# Editing a minibinder against a bacterial HD domain-containing protein

Target, a bacterial HD domain-containing protein (possibly just one domain of it): MEELIQKLENFIREKNVEADHMLRTGSWLKQLSQKSDDTFYIAAICHDIERCFPLRDGEVKPAKTGDDQLDGEYLTWHGKRSAEFTEQLLRKHGFDNEKEIEKIKTLIAEHDLGGTAERDLMRDADSISLLENNIPVFIKEGRDENELKEKVISEFKRLSSEKARGFAKPFYEKLFKELSHS

Starting binder, a 63-residue minibinder with two helices: VTLEELMRAYDILEQAYRNFSKAERDARSGSAEAQERLKKAKEEYEKAHSEFLKALDEYWKSQ

Backbone model:
């Protein structure tokens, strides 16, 4: 298992697309739950992995409208696609435990949904990492200020526990100040 | 505008968006009743979005 995880982490670092966000999601998940196992960690670091791959033949990316948390068609497509690529990557590295693969795929496919303890753990880790890593990059890229403010609010609002909010609070406060000076 | 008030405005926007999305799917049938529901749902979504953006602006200015 440790060798598999190292190979997955190396793949994520080499693609350089959202690598910090994906890896930090795994780190936040471990801090949120010490009982989480390696299947949760793998799901966390791979949850956005579809963004590392070009569209396949015949594949159509759903259009997004505003905050992607509101766009169920996009979220379903995104989660399923990441789950499929993660399965391919796991099998490529010789991991063939069908029960664990199915668990990892489900955690990834549902990582934006919330509403169960497992879903909330994944989603909270994702949101904390997004506030920590993605929004600062989007600010530097010059993205629309109102979209960024909406994203900060929606990501902080969807956190499911006081522990998750506590981890996110420093990032939220820094972003609030940064966007207020624009 | 407090953070709590802003989050309630976001809840309203989210529900209006879900209603609008459902109305879009239902209107694929082409019925006059479904098209009228779509028009109303779109108007409610646009209003909720405008009110959310207003609340967001007030919240950010208030610190």
């Amino acid at each position: 298992m440790e060798e598999l995880i190292q190979k997955l982490e190396n793949f994520i670092r080499e693609k350089n697309v959202e690598a910090d966000h994906m890896l930090r999601t795994g780190s936040w998940l471990k801090q949120l739950s010490q009982k989480s196992d390696d299947t949760f960690y793998i799901a966390a670091i791979c949850h956005d992995i579809e963004r590392c791959f070009p569209l396949r033949d015949g594949e159509v990316k759903p259009a997004k409208t505003g905050d992607d948390q509101l766009d169920g068609e996009y979220l379903t497509w995104h989660g399923k696609r990441s789950a499929e690529f993660t399965e391919q990557l796991l099998r490529k590295h010789g991991f063939d435990n069908e029960k664990e693969i199915e668990k990892i795929k489900t955690l990834i496919a549902e990582h934006d949904l919330g509403g169960t303890a497992e879903r909330d753990l994944m989603r909270d880790a994702d949101s904390i990492s997004l506030l920590e890593n993605n929004i600062p990059v989007f600010i530097k890229e010059g993205r629309d200020e109102n979209e960024l403010k909406e994203k900060v609010i929606s990501e902080f609002k969807r956190l499911s526990s006081e522990k998750a909010r506590g981890f996110a609070k420093p990032f939220y406060e820094k972003l609030f100040k940064e966007l207020s000076h624009s | 505008v407090t953070l709590e008030e802003l989050m309630r405005a976001y809840d309203i926007l989210e529900q209006a968006y879900r209603n609008f999305s459902k109305a879009e799917r239902d209107a694929r049938s082409g019925s006059a009743e479904a098209q009228e529901r779509l028009k109303k749902a779109k108007e409610e979504y646009e209003k909720a979005h405008s009110e959310f953006l207003k609340a967001l602006d007030e919240y950010w200015k208030s610190q």

The target site includes a stretch of loop and helix from Thr65 to Glu73, along with helical surfaces from Asn146 to Lys157 and from Tyr172 to Ser180. All structures and effects described here are model predictions, untested by experiment.

Each mutant is compared with the parent sequence, meaning the best design up to that point. The first parent is the starting binder, which the model cannot place on the target with confidence.

## Tyr10→Trp/Phe52→Arg

This mutant is predicted to weaken binding. It enlarges an aromatic ring on the binder's first helix and replaces one on the second with a positive charge. Neither mutant nor parent docks reliably, so contacts cannot explain the difference, and the edits are dropped.

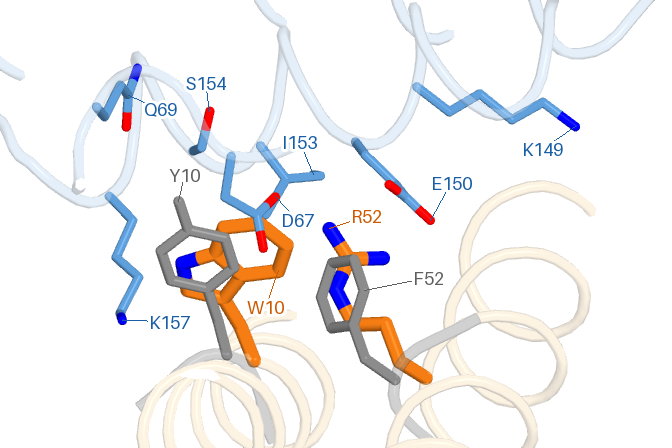
Tyr10→Trp/Phe52→Arg near target Asp67, Glu150, Ile153 and Lys157, with old side chains gray, new ones orange and target residues blue. Here and below, any dashes link polar atoms that lie close in one sampled model; the text goes by what most predictions agree on, which may be fewer bonds.

## Leu13→His/Gln63→Met

Predicted affinity is lower. A first-helix leucine becomes polar and the terminal glutamine becomes hydrophobic, but the binder's placement stays uncertain. The parent sequence is kept.

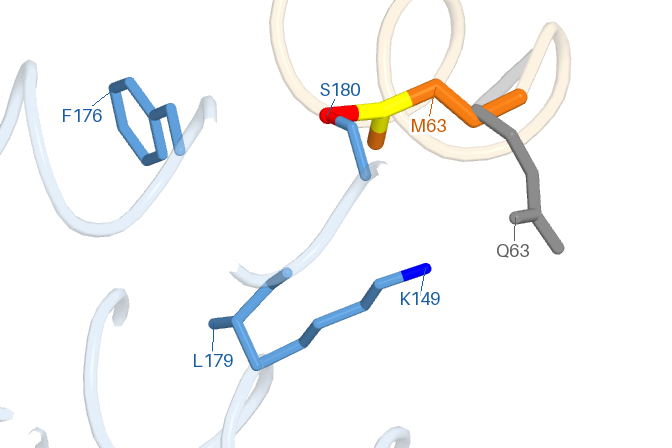
Gln63→Met near target Lys149, Phe176 and Leu179, with the old binder laid onto the new pose.

## Leu6→Lys/Phe52→Pro

The pair is predicted to be damaging and is discarded. Each helix loses a hydrophobic side chain, and proline tends to break helices. The fold may suffer, though there is no dependable pose to show it.

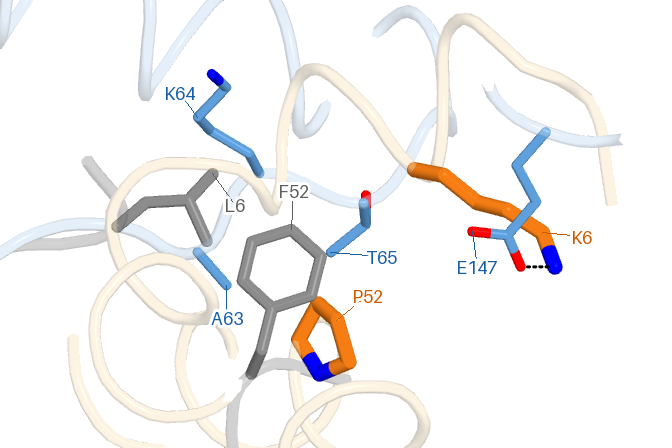
Leu6→Lys/Phe52→Pro near target Lys64, Thr65 and Glu147, with the old binder superposed on the new pose.

## Asp11→Leu/Leu56→Asn

By the model, this mutant is less likely to bind. The first helix loses a negative charge and the second trades leucine for a small amide. With docking still unresolved, the cause is unclear, and neither edit is kept.

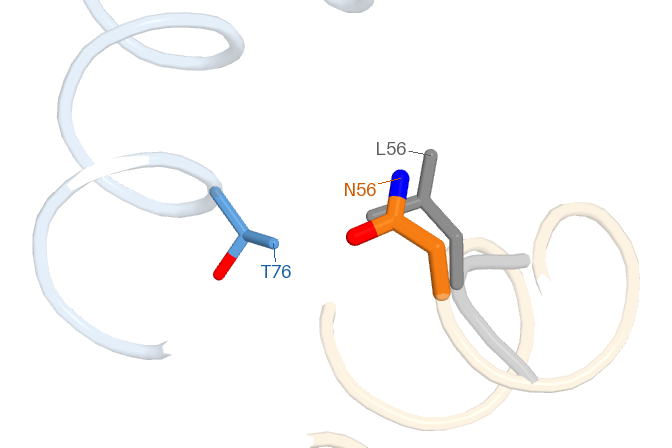
Leu56→Asn near target Thr76, with the old binder laid onto the new pose.

## Asp11→Ser/Leu56→Tyr

Other side chains at these two positions are also predicted to weaken binding. A small hydroxyl group and a large aromatic ring yield no trustworthy interface, so the parent sequence stands.

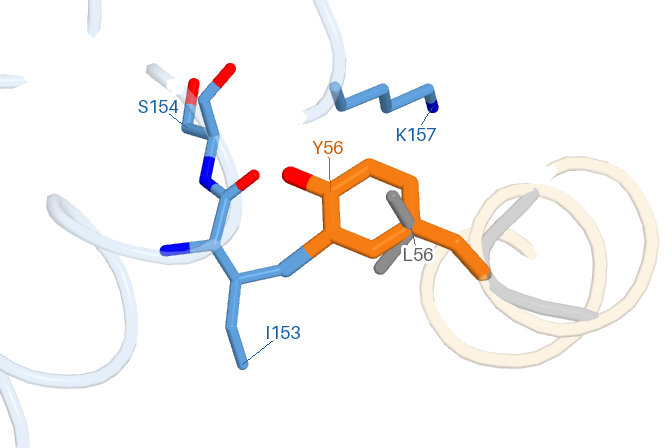
Leu56→Tyr near target Ile153, Ser154 and Lys157, with the old binder superposed on the new pose.

## Tyr59→Trp/Trp60→Asp

Predicted affinity falls. Near the end of the second helix, one ring grows while its neighbor gives way to a short acid. The model again settles on no clear binding mode, and the mutant is set aside.

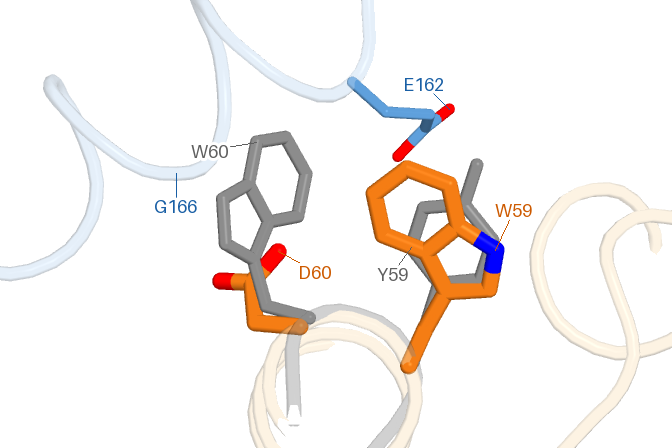
Tyr59→Trp/Trp60→Asp near target Glu162 and Gly166, with the old binder laid onto the new pose.

## Asp11→Asn/Tyr59→Gln

These edits are predicted to be damaging and are not retained. Neutral amides replace an acid on the first helix and a ring on the second. There are no reliable contacts to interpret.

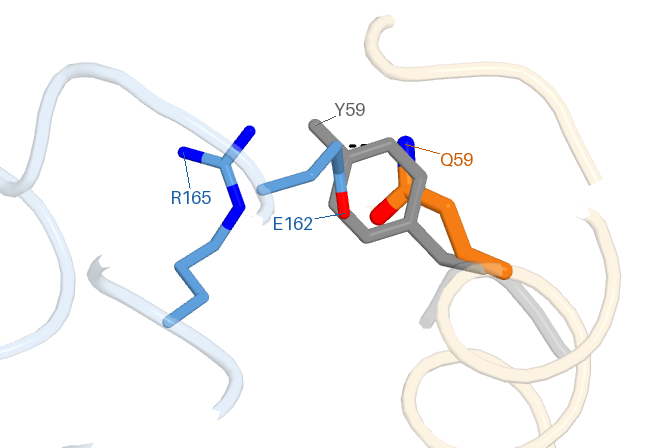
Tyr59→Gln near target Glu162 and Arg165, with the old binder superposed on the new pose.

## Met7→Phe/Phe20→Trp

This mutant is far more likely to bind, by the model, and becomes the parent sequence. The binder now has a well-defined pose. On its first helix, Phe7 rests against target Ile153 and Lys157, while Trp20, farther along, makes no consistent contact with the target.

A rigid ring plausibly suits the hydrocarbon surface of an isoleucine and a lysine stem better than flexible methionine does. The edits arrive together, however, and Trp20 could help indirectly, so neither can take sole credit.

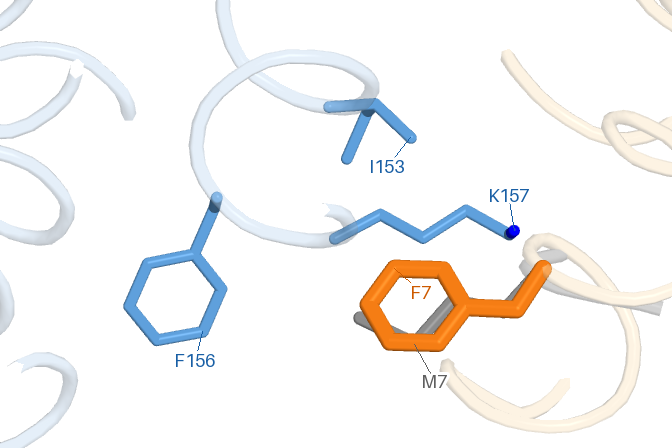
Met7→Phe beside target Ile153, Phe156 and Lys157.

## Tyr17→His/His49→Lys

Predicted affinity is higher, and both edits are carried forward. On the binder's first helix, Tyr17 hydrogen-bonds to target Asp71 and to both the side chain and backbone of Thr65. The smaller His17 keeps the Thr65 backbone bond, adds one to the backbone of Leu70, and still lies against Leu70 and Asp71.

On the second helix, the hydrogen bond from His49 to target Glu150 becomes a salt bridge from Lys49. Elsewhere, binder Trp20 now meets target Thr65, and binder Tyr10 loses its hydrogen bond to target Asp67. Both the charge pairing and histidine's fit against the backbone may contribute to the gain.

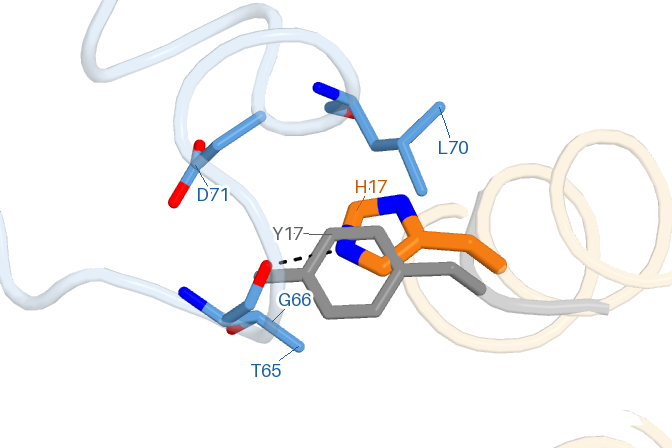
Tyr17→His beside target Thr65, Gly66, Leu70 and Asp71.

## Lys49→Glu/Trp60→Phe

The pair is predicted to weaken binding greatly and is dropped. The model can no longer place the binder. Glu49 would put a negative charge opposite target Glu150, probably turning attraction into repulsion.

In the parent sequence, Trp60 nestles among target Lys149, Ile153, Phe176, Leu179 and Ser180 and hydrogen-bonds to the Phe176 backbone. Phenylalanine is smaller and has no ring NH to donate. Either edit could account for the loss.

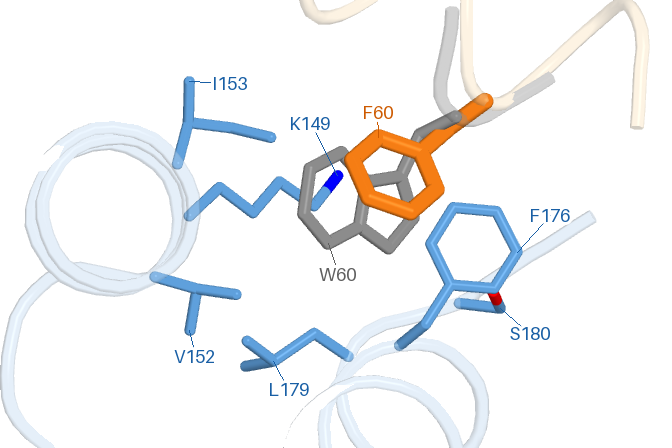
Trp60→Phe near target Lys149, Ile153, Phe176 and Leu179, with the mutant laid onto the earlier design's pose.

## Asp11→Leu/Phe52→Arg

Predicted affinity is much lower, so the parent sequence stays. Leucine cannot reproduce the salt bridge between binder Asp11 and target Lys157. Binder Phe52 lies against target Glu150, and although arginine might seem a good partner for that acid, the mutant has no reliable pose. The ring's shape may matter more here than charge, but this is not tested separately from the lost salt bridge.

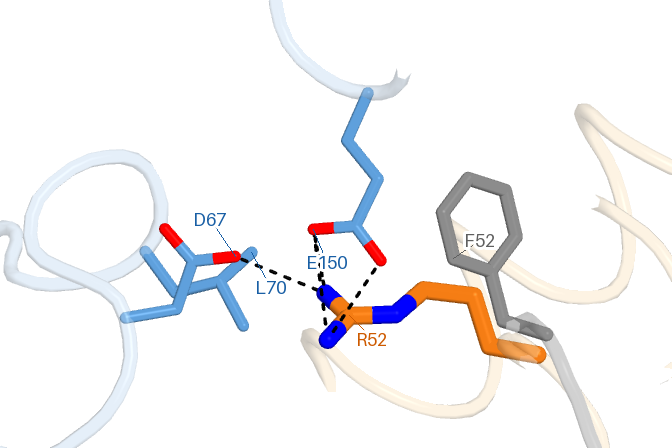
Phe52→Arg near target Asp67, Leu70 and Glu150.

## Tyr10→Met/Tyr45→Asn

The model finds this mutant far less likely to bind, and it is discarded. In the parent sequence, Tyr10 presses against target Ser154 and Lys157, while Tyr45, on the second helix, only grazes target Gly66. Without the two rings, docking becomes uncertain. Tyr10 is the more obvious interface loss, though Tyr45 might support the binder's own fold.

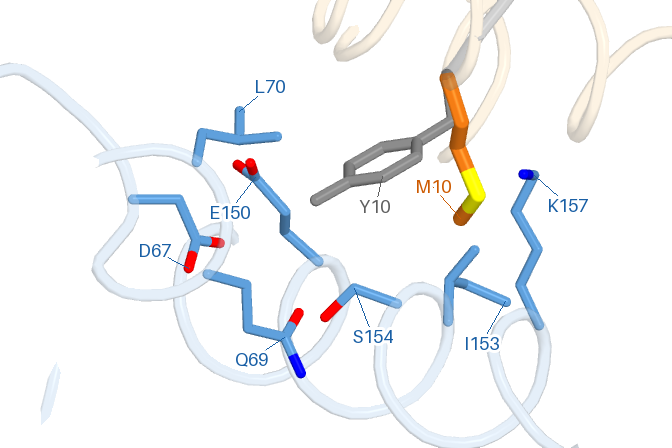
Tyr10→Met near target Glu150, Ser154 and Lys157, with the mutant laid onto the earlier design's pose.

## Glu24→Arg/Gln63→Asn

These edits are predicted to be advantageous and give a new parent sequence. Glu24, on the first helix, hardly reaches target Thr65, whereas the longer Arg24 lies against it and forms a hydrogen bond. At the binder's C-terminus, Asn63 touches target Phe176 as glutamine did. The added grip on Thr65 is a plausible explanation, although Arg24 is not tested alone.

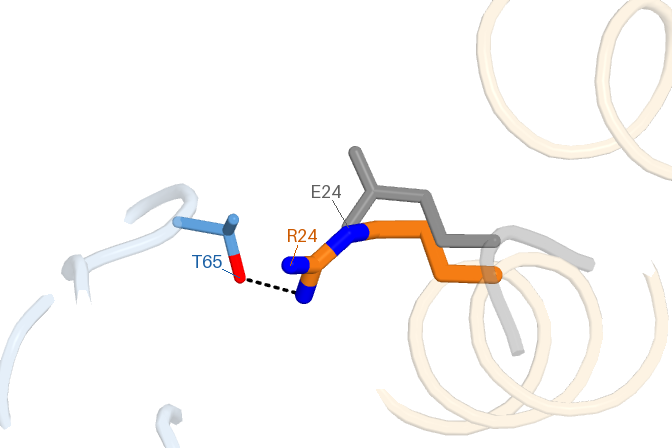
Glu24→Arg beside target Thr65.

## Lys49→Arg/Trp60→Tyr

Although chemically conservative, this pair is predicted to weaken binding and is not kept. Lys49 by now forms salt bridges with both target Asp67 and Glu150, while Arg49 holds only Glu150. Tyr60 occupies much the same patch as tryptophan, but loses target Ile153 and hydrogen-bonds to Lys149 and Ser180 in place of Phe176.

Other contacts shift too. Binder Tyr10, Leu56 and Tyr59 gain contacts with target Asp67, Glu150 and Ile153, respectively, but binder His17 and Arg24 let go of target Thr65. The binder seems to settle differently, at the expense of its hold on that loop.

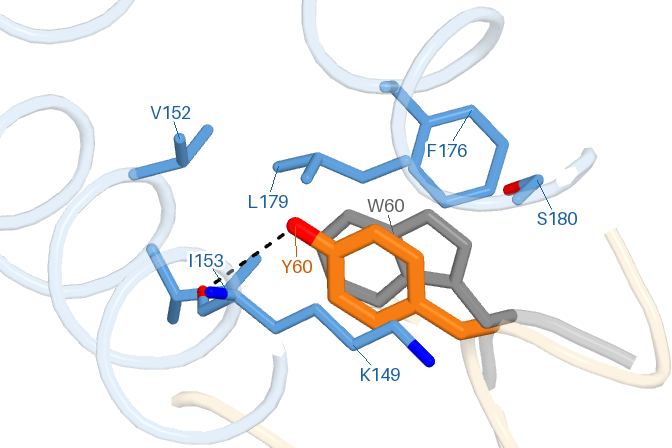
Trp60→Tyr beside target Lys149, Ile153, Phe176, Leu179 and Ser180.

## Arg28→Leu/Asn63→Ile

The mutant is predicted to be severely damaging and is dropped. Binder Arg28 only brushes target Glu73, and Leu28 has no lasting target contact. Ile63 meets target Phe176 just as asparagine does. Binder Arg24, though unedited, loses its hydrogen bond and packing with target Thr65.

That loss, and removal of a positive charge near Glu73, may contribute, but these modest changes do not fully explain so large a drop.

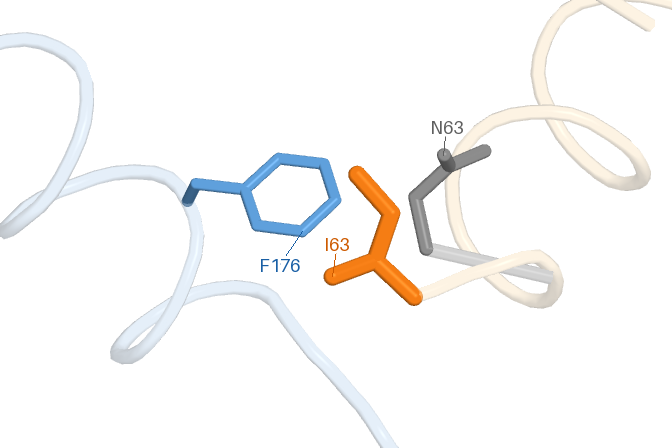
Asn63→Ile beside target Phe176.

## The resulting design and what the target favors

The best design carries Met7→Phe/Tyr17→His/Phe20→Trp/Glu24→Arg/His49→Lys/Gln63→Asn. Its modelled interface is confident, and it is far more likely to bind than the starting binder, by the model.

Final sequence: VTLEELFRAYDILEQAHRNWSKARRDARSGSAEAQERLKKAKEEYEKAKSEFLKALDEYWKSN

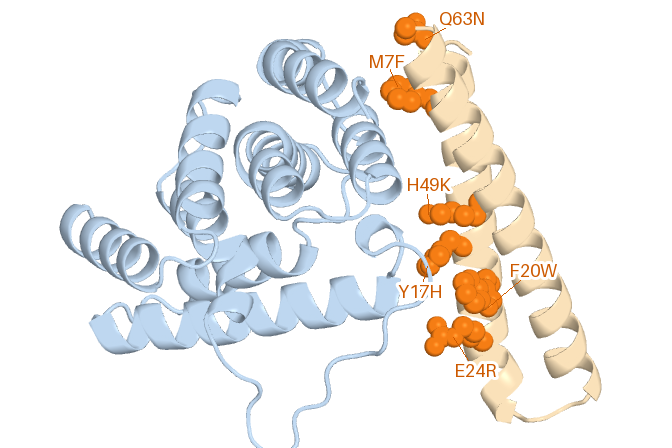
The whole final complex, with the target pale blue, the binder pale orange and side chains that differ from the start as orange spheres.

Because edits come in pairs, preferences at single positions are inferences. On the target's helices, the predictions favor large hydrophobic side chains. Binder Leu6, Phe7 and Tyr10 cover the surface around target Ile153, Ser154 and Lys157, and Phe52 and Leu56 rest on target Glu150 and Lys149. Binder Trp60 offers both bulk and a hydrogen-bond donor near target Phe176, while Tyr59 hydrogen-bonds to target Tyr172.

The predictions also favor matched charges: an acid at binder position 11 for target Lys157, and lysine at 49 for target Asp67 and Glu150. At the target's Thr65 loop, they favor hydrogen bonds from binder His17 and Arg24, with Trp20 packed alongside.

The changes to avoid, by the model, are removing the rings at binder positions 10 and 52, shrinking Trp60, neutralizing Asp11, placing an acid at 49, combining hydrophobic edits at 28 and 63, and loosening the hold on target Thr65.